Nanobody variants against a Carnobacterium glyoxalase superfamily protein

A surface made of helices, a short stretch of strand and adjoining loops poses a mixed chemical problem. Lysines and glutamates lie among small polar and nonpolar residues, and a binder has to cover them while compensating for the water it displaces. The site studied here was of this kind, on a Glyoxalase/Bleomycin resistance/Dioxygenase superfamily protein from Carnobacterium.

Target sequence: MTVQLTTFLSMNGRAKEAISFYQEYLEAKVLFIKNYVELKEMDPTFEFIEAEANYIAHSVLEIGGGMLMVADEIMSANKKEIIGTNFSLCITGEVEEIKKMYAKLNTHPNVKIVIPLEPNIFGNAYGIVEDPFGITIQLVNEKQAKK

Starting nanobody (VHH): QVQLVESGGALVQPGGSLRLSCAASGFTSDDYAMRWYRQAPGKEREWVAAIDIKYPVTTYEDSVKGRFTISRDDARNTVYLQMNSLKPEDTAVYYCAAPEIINGEDGYSPEQIDHWGQGTQVTVSS

Structure prediction before any mutation:
Amino acid sequence: MTVQLTTFLSMNGRAKEAISFYQEYLEAKVLFIKNYVELKEMDPTFEFIEAEANYIAHSVLEIGGGMLMVADEIMSANKKEIIGTNFSLCITGEVEEIKKMYAKLNTHPNVKIVIPLEPNIFGNAYGIVEDPFGITIQLVNEKQAKK
Amino acid sequence: QVQLVESGGALVQPGGSLRLSCAASGFTSDDYAMRWYRQAPGKEREWVAAIDIKYPVTTYEDSVKGRFTISRDDARNTVYLQMNSLKPEDTAVYYCAAPEIINGEDGYSPEQIDHWGQGTQVTVSS
């Protein structure tokens, strides 16, 4: 397979905080990370203001077998942050892992419960949270009882 | 009705230990997390530690990791904060807090109501 799909999250100055959150609460591993200062060392024509020195230019995280990109670049021409989604991240796994991840997320003061983790017709664990950065995350057990 | 009551705040010397308690009543399920916050004079309230009641996963703010331990006593619906190696900067009023998730007026959309205790004073001073 020579084409890959990867989700990109635009954090507008909060990417470093978001990466730390995903490492602690979603067990993310940082595969690659560069801030603006490091990018300028590789490309001297890159420009930024001093207040942006610690902004994340690029990062790649791994959560289980999936990949997630997190950076601070705003994806609009007028540099205005747009928060709102018609999509969500969906994390699937064994029911006990999903329960533990949900419980850990539930301890964070800025995580909001959208749908409490409960059984549904699709599996033994299903819940939806909103993370501190406005990202909707579905937590779903892998329904892999003997088919 | 939900009520949270803190106790155990005291004056203690630097390097000492103290255990706070938060007694909870009135919750209709164990599907919530209990959190400790603290507020030093003239400062914003800050999160310290939390435990999920149903599945007792714990989390800590970086400055207290390794020094503070949050735990739960199922028999009494009580959450504890064991504070070791106390420093003057730990001086604050400590609050426990918990959200209650209820059904909204449409009977389907969840809503969150935050409940707070009255606080207990911890002073670390020689």
């Amino acid at each position: 397979m020579t084409v890959q799909l990867t989700t990109f999250l635009s954090m507008n100055g909060r990417a470093k905080e978001a990466i730390s959150f995903y490492q602690e609460y979603l067990e993310a591993k940082v595969l690659f990370i560069k801030n603006y200062v490091e990018l300028k060392e590789m490309d001297p024509t890159f420009e930024f203001i001093e207040a942006e020195a610690n902004y994340i230019a690029h990062s790649v995280l791994e959560i289980g077998g999936g990949m997630l990109m997190v950076a601070d670049e705003i994806m609009s021409a007028n540099k205005k942050e747009i928060i709102g989604t018609n999509f969500s991240l969906c994390i699937t796994g064994e029911v006990e892992e999903i329960k533990k991840m949900y419980a850990k997320l539930n301890t964070h003061p800025n995580v909001k419960i959208v749908i409490p983790l409960e059984p549904n017709i699709f599996g033994n664990a299903y819940g939806i949270v909103e993370d501190p950065f406005g990202i909707t995350i579905q937590l779903v057990n892998e329904k892999q009882a003997k088919k | 009705q939900v009520q949270l009551v803190e106790s155990g705040g005291a004056l203690v010397q630097p390097g000492g230990s103290l255990r706070l308690s938060c007694a909870a009543s009135g919750f209709t399920s164990d599907d919530y997390a209990m959190r400790w916050y603290r507020q030093a004079p003239g400062k914003e309230r800050e999160w310290v530690a939390a435990i999920d009641i149903k599945y007792p996963v714990t989390t800590y703010e970086d400055s207290v990791k390794g020094r503070f331990t949050i735990s739960r006593d199922d028999a009494r619906n009580t959450v504890y904060l064991q504070m070791n190696s106390l420093k003057p900067e730990d001086t604050a009023v400590y609050y426990c807090a918990a959200p209650e998730i209820i059904n909204g007026e449409d009977g389907y959309s969840p809503e969150q109501i935050d409940h707070w205790g009255q606080g207990t004073q911890v002073t670390v001073s020689s």

All structures and effects described here came from computation, and none was measured in an experiment. Residues are numbered sequentially along each chain, without an antibody numbering scheme. Each design was made from the best one so far, the incumbent, and compared with it.

Design 1. Two CDR1 mutations were made, D to E at position 31 and R to Y at position 35. Binder D31 had lain near the like charge of target E118, while binder R35 had hydrogen-bonded to the backbone of target N106, T107 and H108 and rested against P109. Predicted binding was greatly reduced, and the starting design stayed the incumbent. No reliable binding arrangement emerged. Glutamate kept the negative charge and tyrosine lacked arginine's several hydrogen-bond donors, but their effects could not be separated.

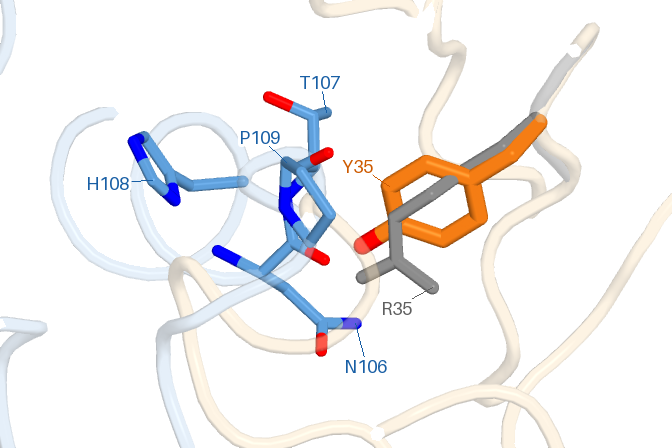
R to Y at position 35, overlaid on the incumbent's pose near target N106, T107, H108 and P109, with the old side chain gray, the new one orange and target residues blue. Dashes in these pictures mark polar contacts in a single prediction; some don't hold up in repeat predictions, and the text doesn't count them.

Design 2. The mutation was Y to F at position 55 in CDR2, where the tyrosine had lain against target K99 and A103. It was computed to be strongly unfavorable and was dropped. The nanobody could not be placed with confidence. Removing the hydroxyl may have left the ring too nonpolar for a spot beside a lysine, though the contacts did not explain so large an effect.

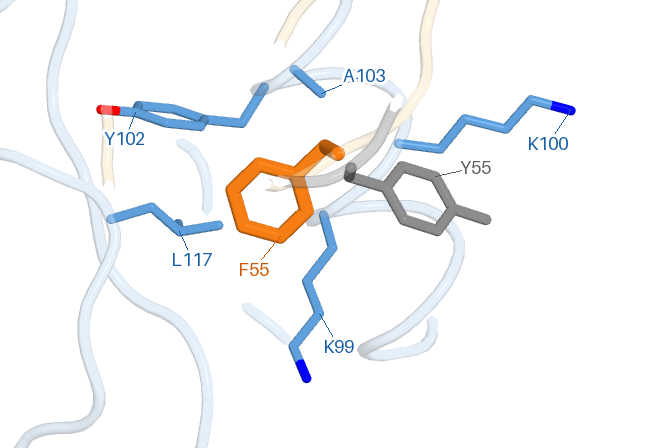
Y to F at position 55, overlaid on the incumbent's pose near target K99, K100 and A103.

Design 3. A to I at position 33 in CDR1 was combined with D to M at position 52 in CDR2. The alanine had touched target N106, and the aspartate had hydrogen-bonded to that residue and contacted target A103. Predicted binding was sharply reduced, and neither mutation was kept. The model gave no dependable complex. Two bulkier, nonpolar side chains may have crowded the area around target N106, although either alone could have been responsible.

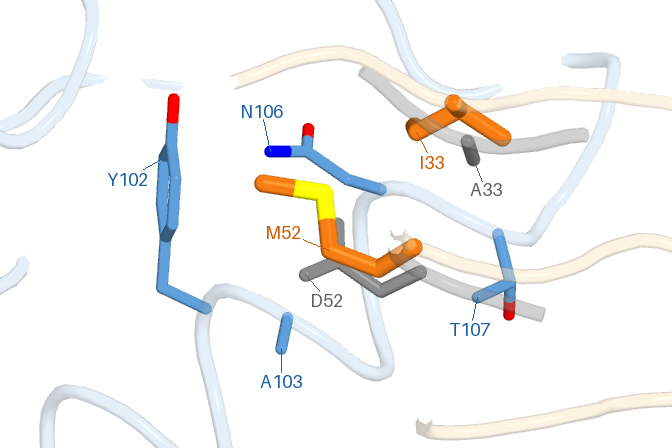
A to I at position 33 and D to M at position 52, with target Y102, A103, N106 and T107.

Design 4. In CDR2, V went to D at position 57. The valine had sat against target A103 and K104. The change was computed to be highly unfavorable and was discarded, with no trustworthy pose to inspect. Despite the nearby positive charge, this position probably needed nonpolar contact with the alanine and the lysine's hydrocarbon stem, where burying a carboxylate would be costly.

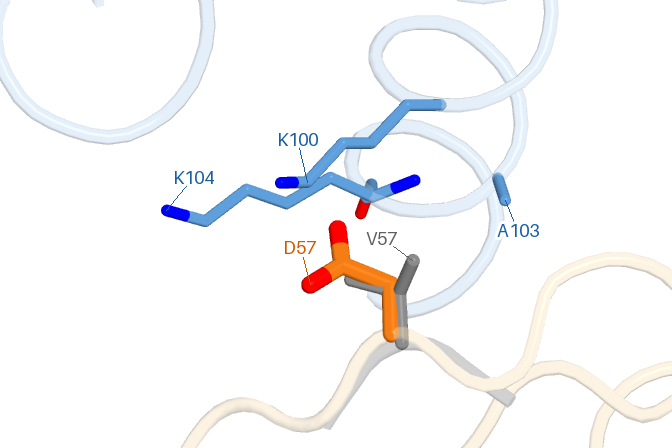
V to D at position 57, overlaid on the incumbent's pose near target K100, A103 and K104.

Design 5. A to V at position 33 replaced the CDR1 alanine that had touched target N106. Predicted binding was improved, and this design became the incumbent. The valine reached both target N106 and T107. Elsewhere, binder framework K65 gained a salt bridge with target E24, and binder D52 lost its hydrogen bond to target N106. A small branched side chain probably filled space that alanine had left open.

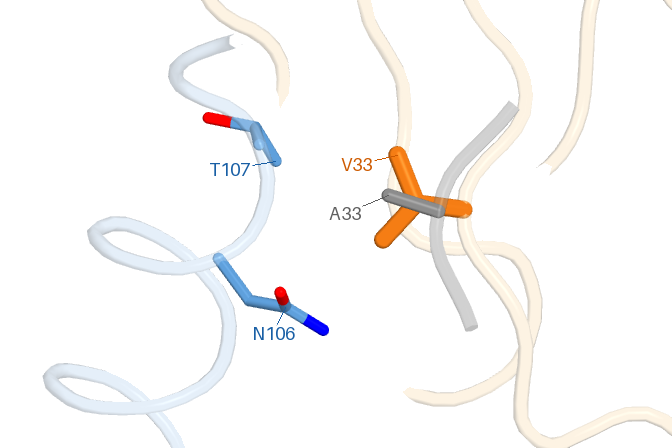
A to V at position 33, with target N106 and T107.

Design 6. The next mutation was V to E at position 33, where the valine had contacted target N106 and T107. Predicted binding was greatly reduced, so valine stayed. No convincing complex was obtained. A longer, charged side chain was likely a poor match for a close-fitting spot that accepted alanine and valine.

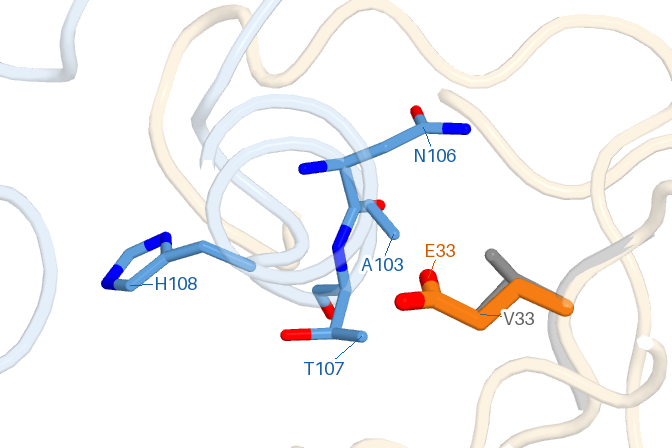
V to E at position 33, overlaid on the incumbent's pose near target A103, N106, T107 and H108.

Design 7. R to Y at position 35 was paired with T to S at position 59 in CDR2. The arginine had hydrogen-bonded to the backbone of target N106 and T107. The threonine had contacted target Y25, K104 and T107, with a hydrogen bond to the last. The pair was computed to be very unfavorable and was not carried forward. The nanobody shifted, and its Y35 only grazed target N106 and T107, while its S59 still touched target Y25 and bonded to T107. Binder V33 lost contact with target N106, as did binder I101 with target I113. The missing backbone hydrogen bonds seemed the likelier cause, but this design did not isolate them.

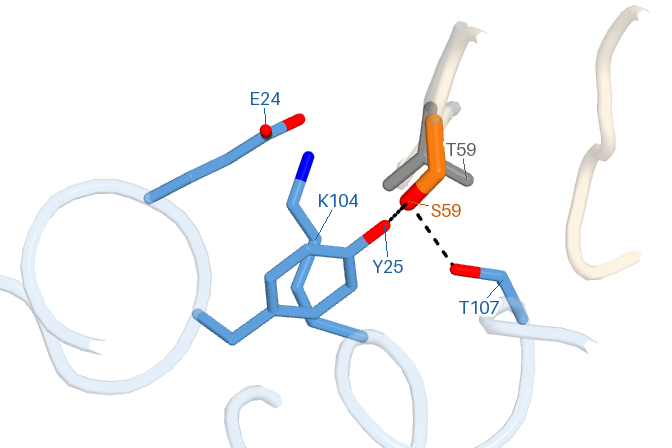
T to S at position 59, with target E24, Y25, K104 and T107.

Design 8. In CDR3, N went to K at position 103. The asparagine had made no persistent contact with the target. The mutation was computed to be favorable and joined V33 in the incumbent. The lysine formed a salt bridge with target E118, and binder R35 regained its hydrogen bond to the backbone of target H108. A long, positive side chain apparently reached an acidic partner that asparagine could not use.

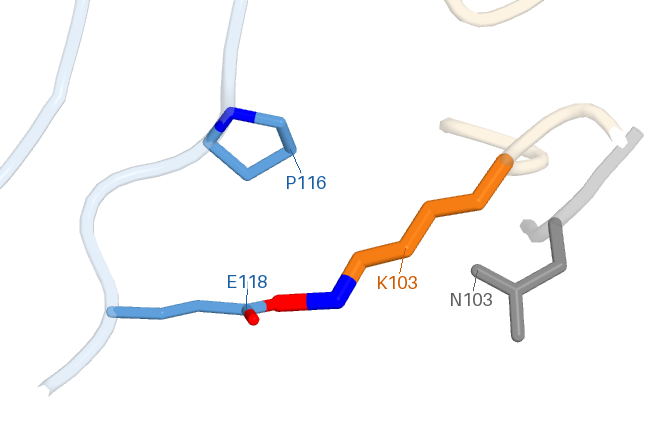
N to K at position 103, with target P116 and E118.

Design 9. R to Q at position 35 came with P to H at position 110 in CDR3. The arginine had bonded to the backbone of target N106, T107 and H108 and leaned on P109, and the proline had lain against target I113 and V114. Predicted binding was reduced, and the incumbent stood. The glutamine made only glancing contact with target T107 and P109, while the histidine rested on target P116. Glutamine was probably too short to replace arginine's hydrogen bonds, though histidine may have shared the cost.

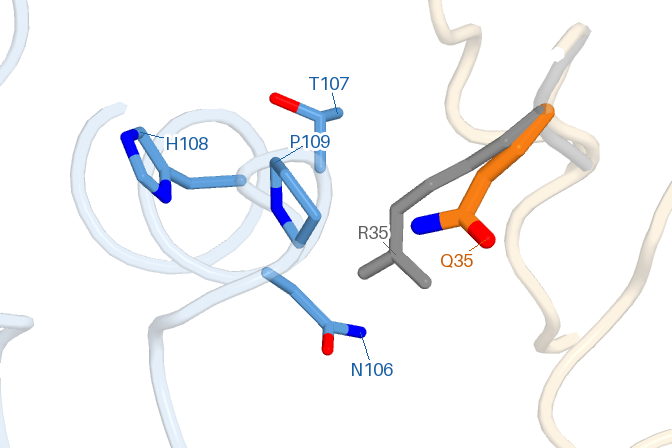
R to Q at position 35, with target N106, T107, H108 and P109.

Design 10. P to A at position 110 changed only the proline that had touched target I113 and V114. Predicted binding was essentially unchanged, and proline was retained. The alanine contacted target P116 instead, so one small nonpolar contact seemed to substitute for another. This tolerance pointed toward position 35 as the trouble in design 9, without clearing histidine.

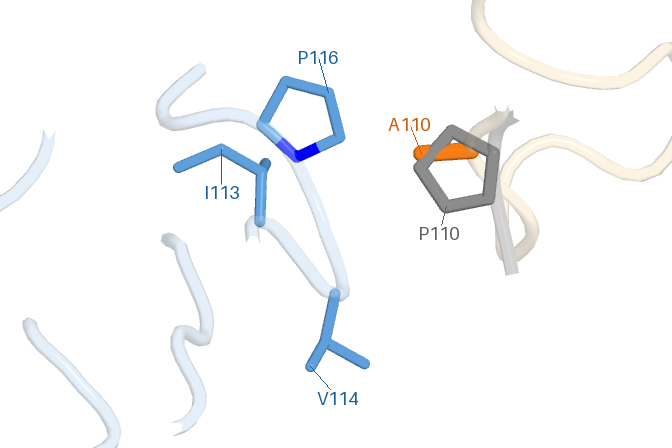
P to A at position 110, with target I113, V114 and P116.

Design 11. Two CDR2 mutations were made, P to D at position 56 and T to S at position 59. The proline had lacked a stable target contact, whereas the threonine had touched target Y25, K104 and T107 and hydrogen-bonded to T107. Predicted binding was improved, and both mutations entered the incumbent. The aspartate also found no lasting partner, but the serine hydrogen-bonded to both target Y25 and T107 and stayed against the Y25 ring. Binder V57 gained contact with target K100, binder T58 gained a backbone hydrogen bond to target K104, and binder D62 was no longer near the like charge of target E24. Removing a proline and a methyl group may have let CDR2 settle more closely, but neither mutation could be credited alone.

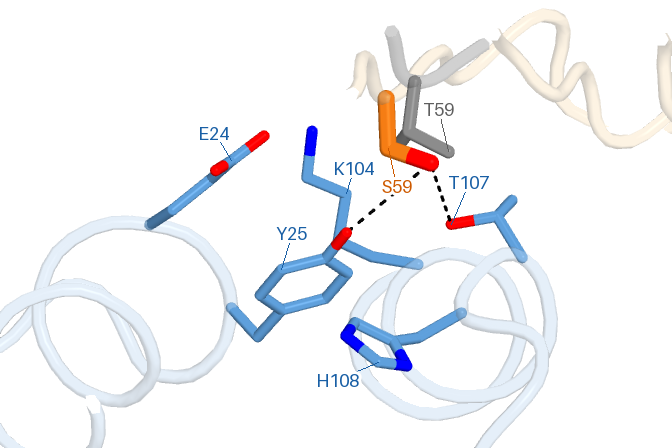
T to S at position 59, with target E24, Y25, K104, T107 and H108.

Design 12. The mutation was T to N at position 58 in CDR2, where the threonine had made a backbone hydrogen bond to target K104. The effect was computed to be about neutral, and threonine stayed. Asparagine kept the same bond, as would be expected if it did not depend on the side chain.

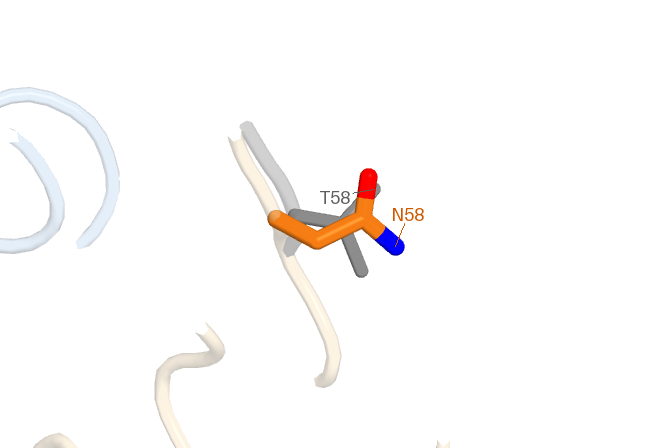
T to N at position 58, with no target residue near enough to be drawn.

Design 13. S to H at position 59 replaced the serine that had touched target Y25 and hydrogen-bonded to it and to T107. This was computed to be strongly unfavorable and was rejected. The binding geometry was left uncertain. An imidazole ring was probably too large for a space that had accommodated serine and threonine.

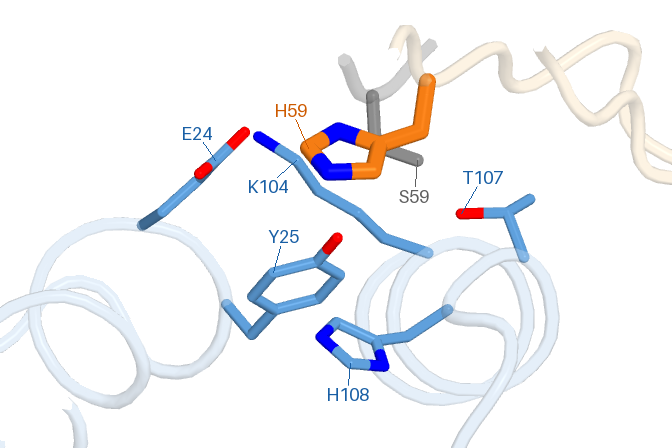
S to H at position 59, with target Y25, K104 and T107.

Design 14. Y went to W at position 55, where the tyrosine had rested on target K99 and A103. Predicted binding was roughly unchanged, and tyrosine was kept. Tryptophan held both contacts and added target K100, which binder V57 in turn lost, so the changes may have offset each other. The tyrosine hydroxyl was evidently not required as such. Both tolerated rings carried a polar group that phenylalanine lacked, a possible but unproven explanation for design 2.

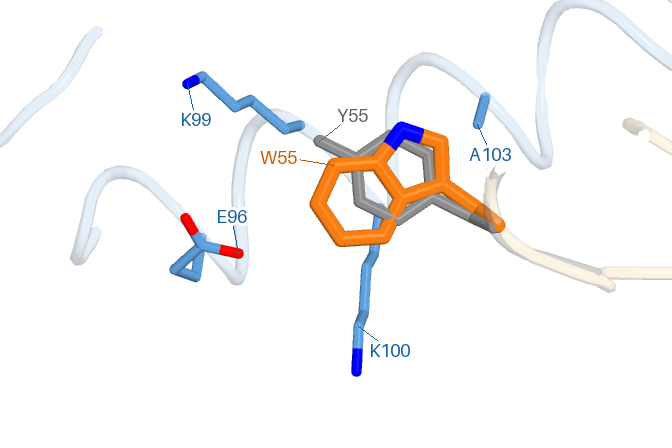
Y to W at position 55, with target E96, K99, K100 and A103.

Design 15. R to Y at position 35 was made on its own. In the incumbent, the arginine had bonded to the backbone of target N106 and T107 and contacted P109. Predicted binding was reduced, and arginine remained. The tyrosine merely brushed target N106 and T107, and binder V33 lost its contact with N106. This isolated a cost at position 35, most likely because a rigid phenol could not offer backbone carbonyls the reach and multiple donors of arginine.

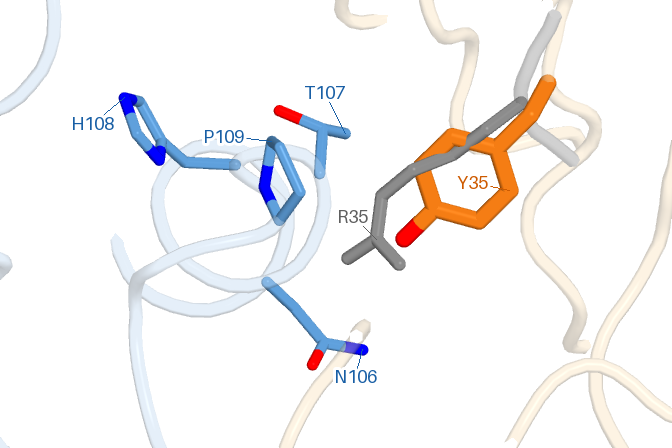
R to Y at position 35, with target N106, T107, H108 and P109.

Design 16. T to W at position 58 replaced the threonine that had made the backbone hydrogen bond to target K104. Predicted binding was about the same, and the incumbent was retained. The bond persisted with tryptophan, as it had with asparagine, suggesting that this side chain pointed away from the interface.

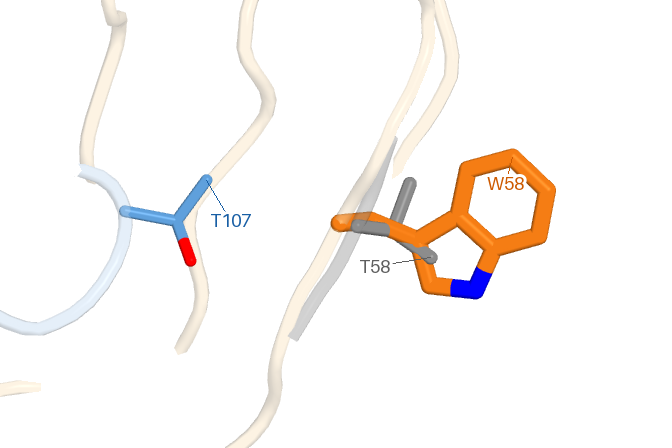
T to W at position 58, with target T107.

The best design overall was design 11, which carried A to V at position 33, P to D at position 56, T to S at position 59 and N to K at position 103. Its predicted binding was greatly improved over the start, and its interface was modelled with confidence.

Final sequence: QVQLVESGGALVQPGGSLRLSCAASGFTSDDYVMRWYRQAPGKEREWVAAIDIKYDVTSYEDSVKGRFTISRDDARNTVYLQMNSLKPEDTAVYYCAAPEIIKGEDGYSPEQIDHWGQGTQVTVSS

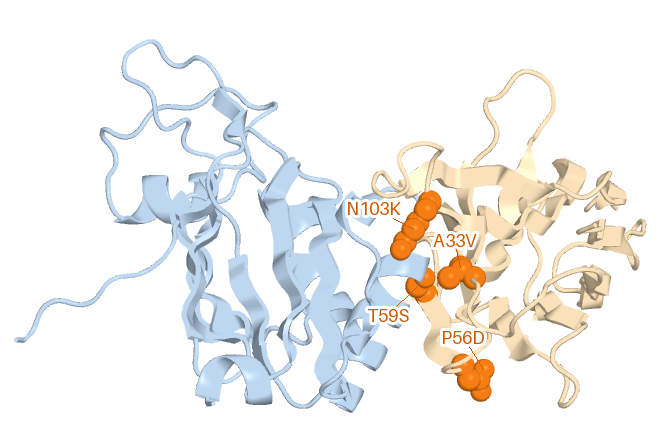
The whole final complex, with the target pale blue, the binder pale orange and the side chains that differ from the start shown as orange spheres.

The predictions favored a binder that held target N106 and T107 from both CDR1 and CDR2. That meant arginine at binder position 35 to bond to the target backbone, a compact nonpolar valine at 33, and a small hydroxyl residue at 59 to meet target Y25 and T107, with serine favored when accompanied by aspartate at 56. Along the target helix from K99 to K104, they favored valine at binder position 57 and tyrosine or tryptophan at 55. Lysine at binder position 103 was also favorable, although its salt bridge to target E118 was not among the final model's contacts. Binder W47, A50, D52, K65 and I101 completed the interface, against target P109, T107, A103, E24 and I113 respectively, but none was varied alone.

Binder position 58 tolerated very different side chains, and 110 accepted alanine. The predictions argued against tyrosine and probably glutamine at 35, acidic residues at 33 or 57, phenylalanine at 55, histidine at 59, and the pairing of isoleucine at 33 with methionine at 52.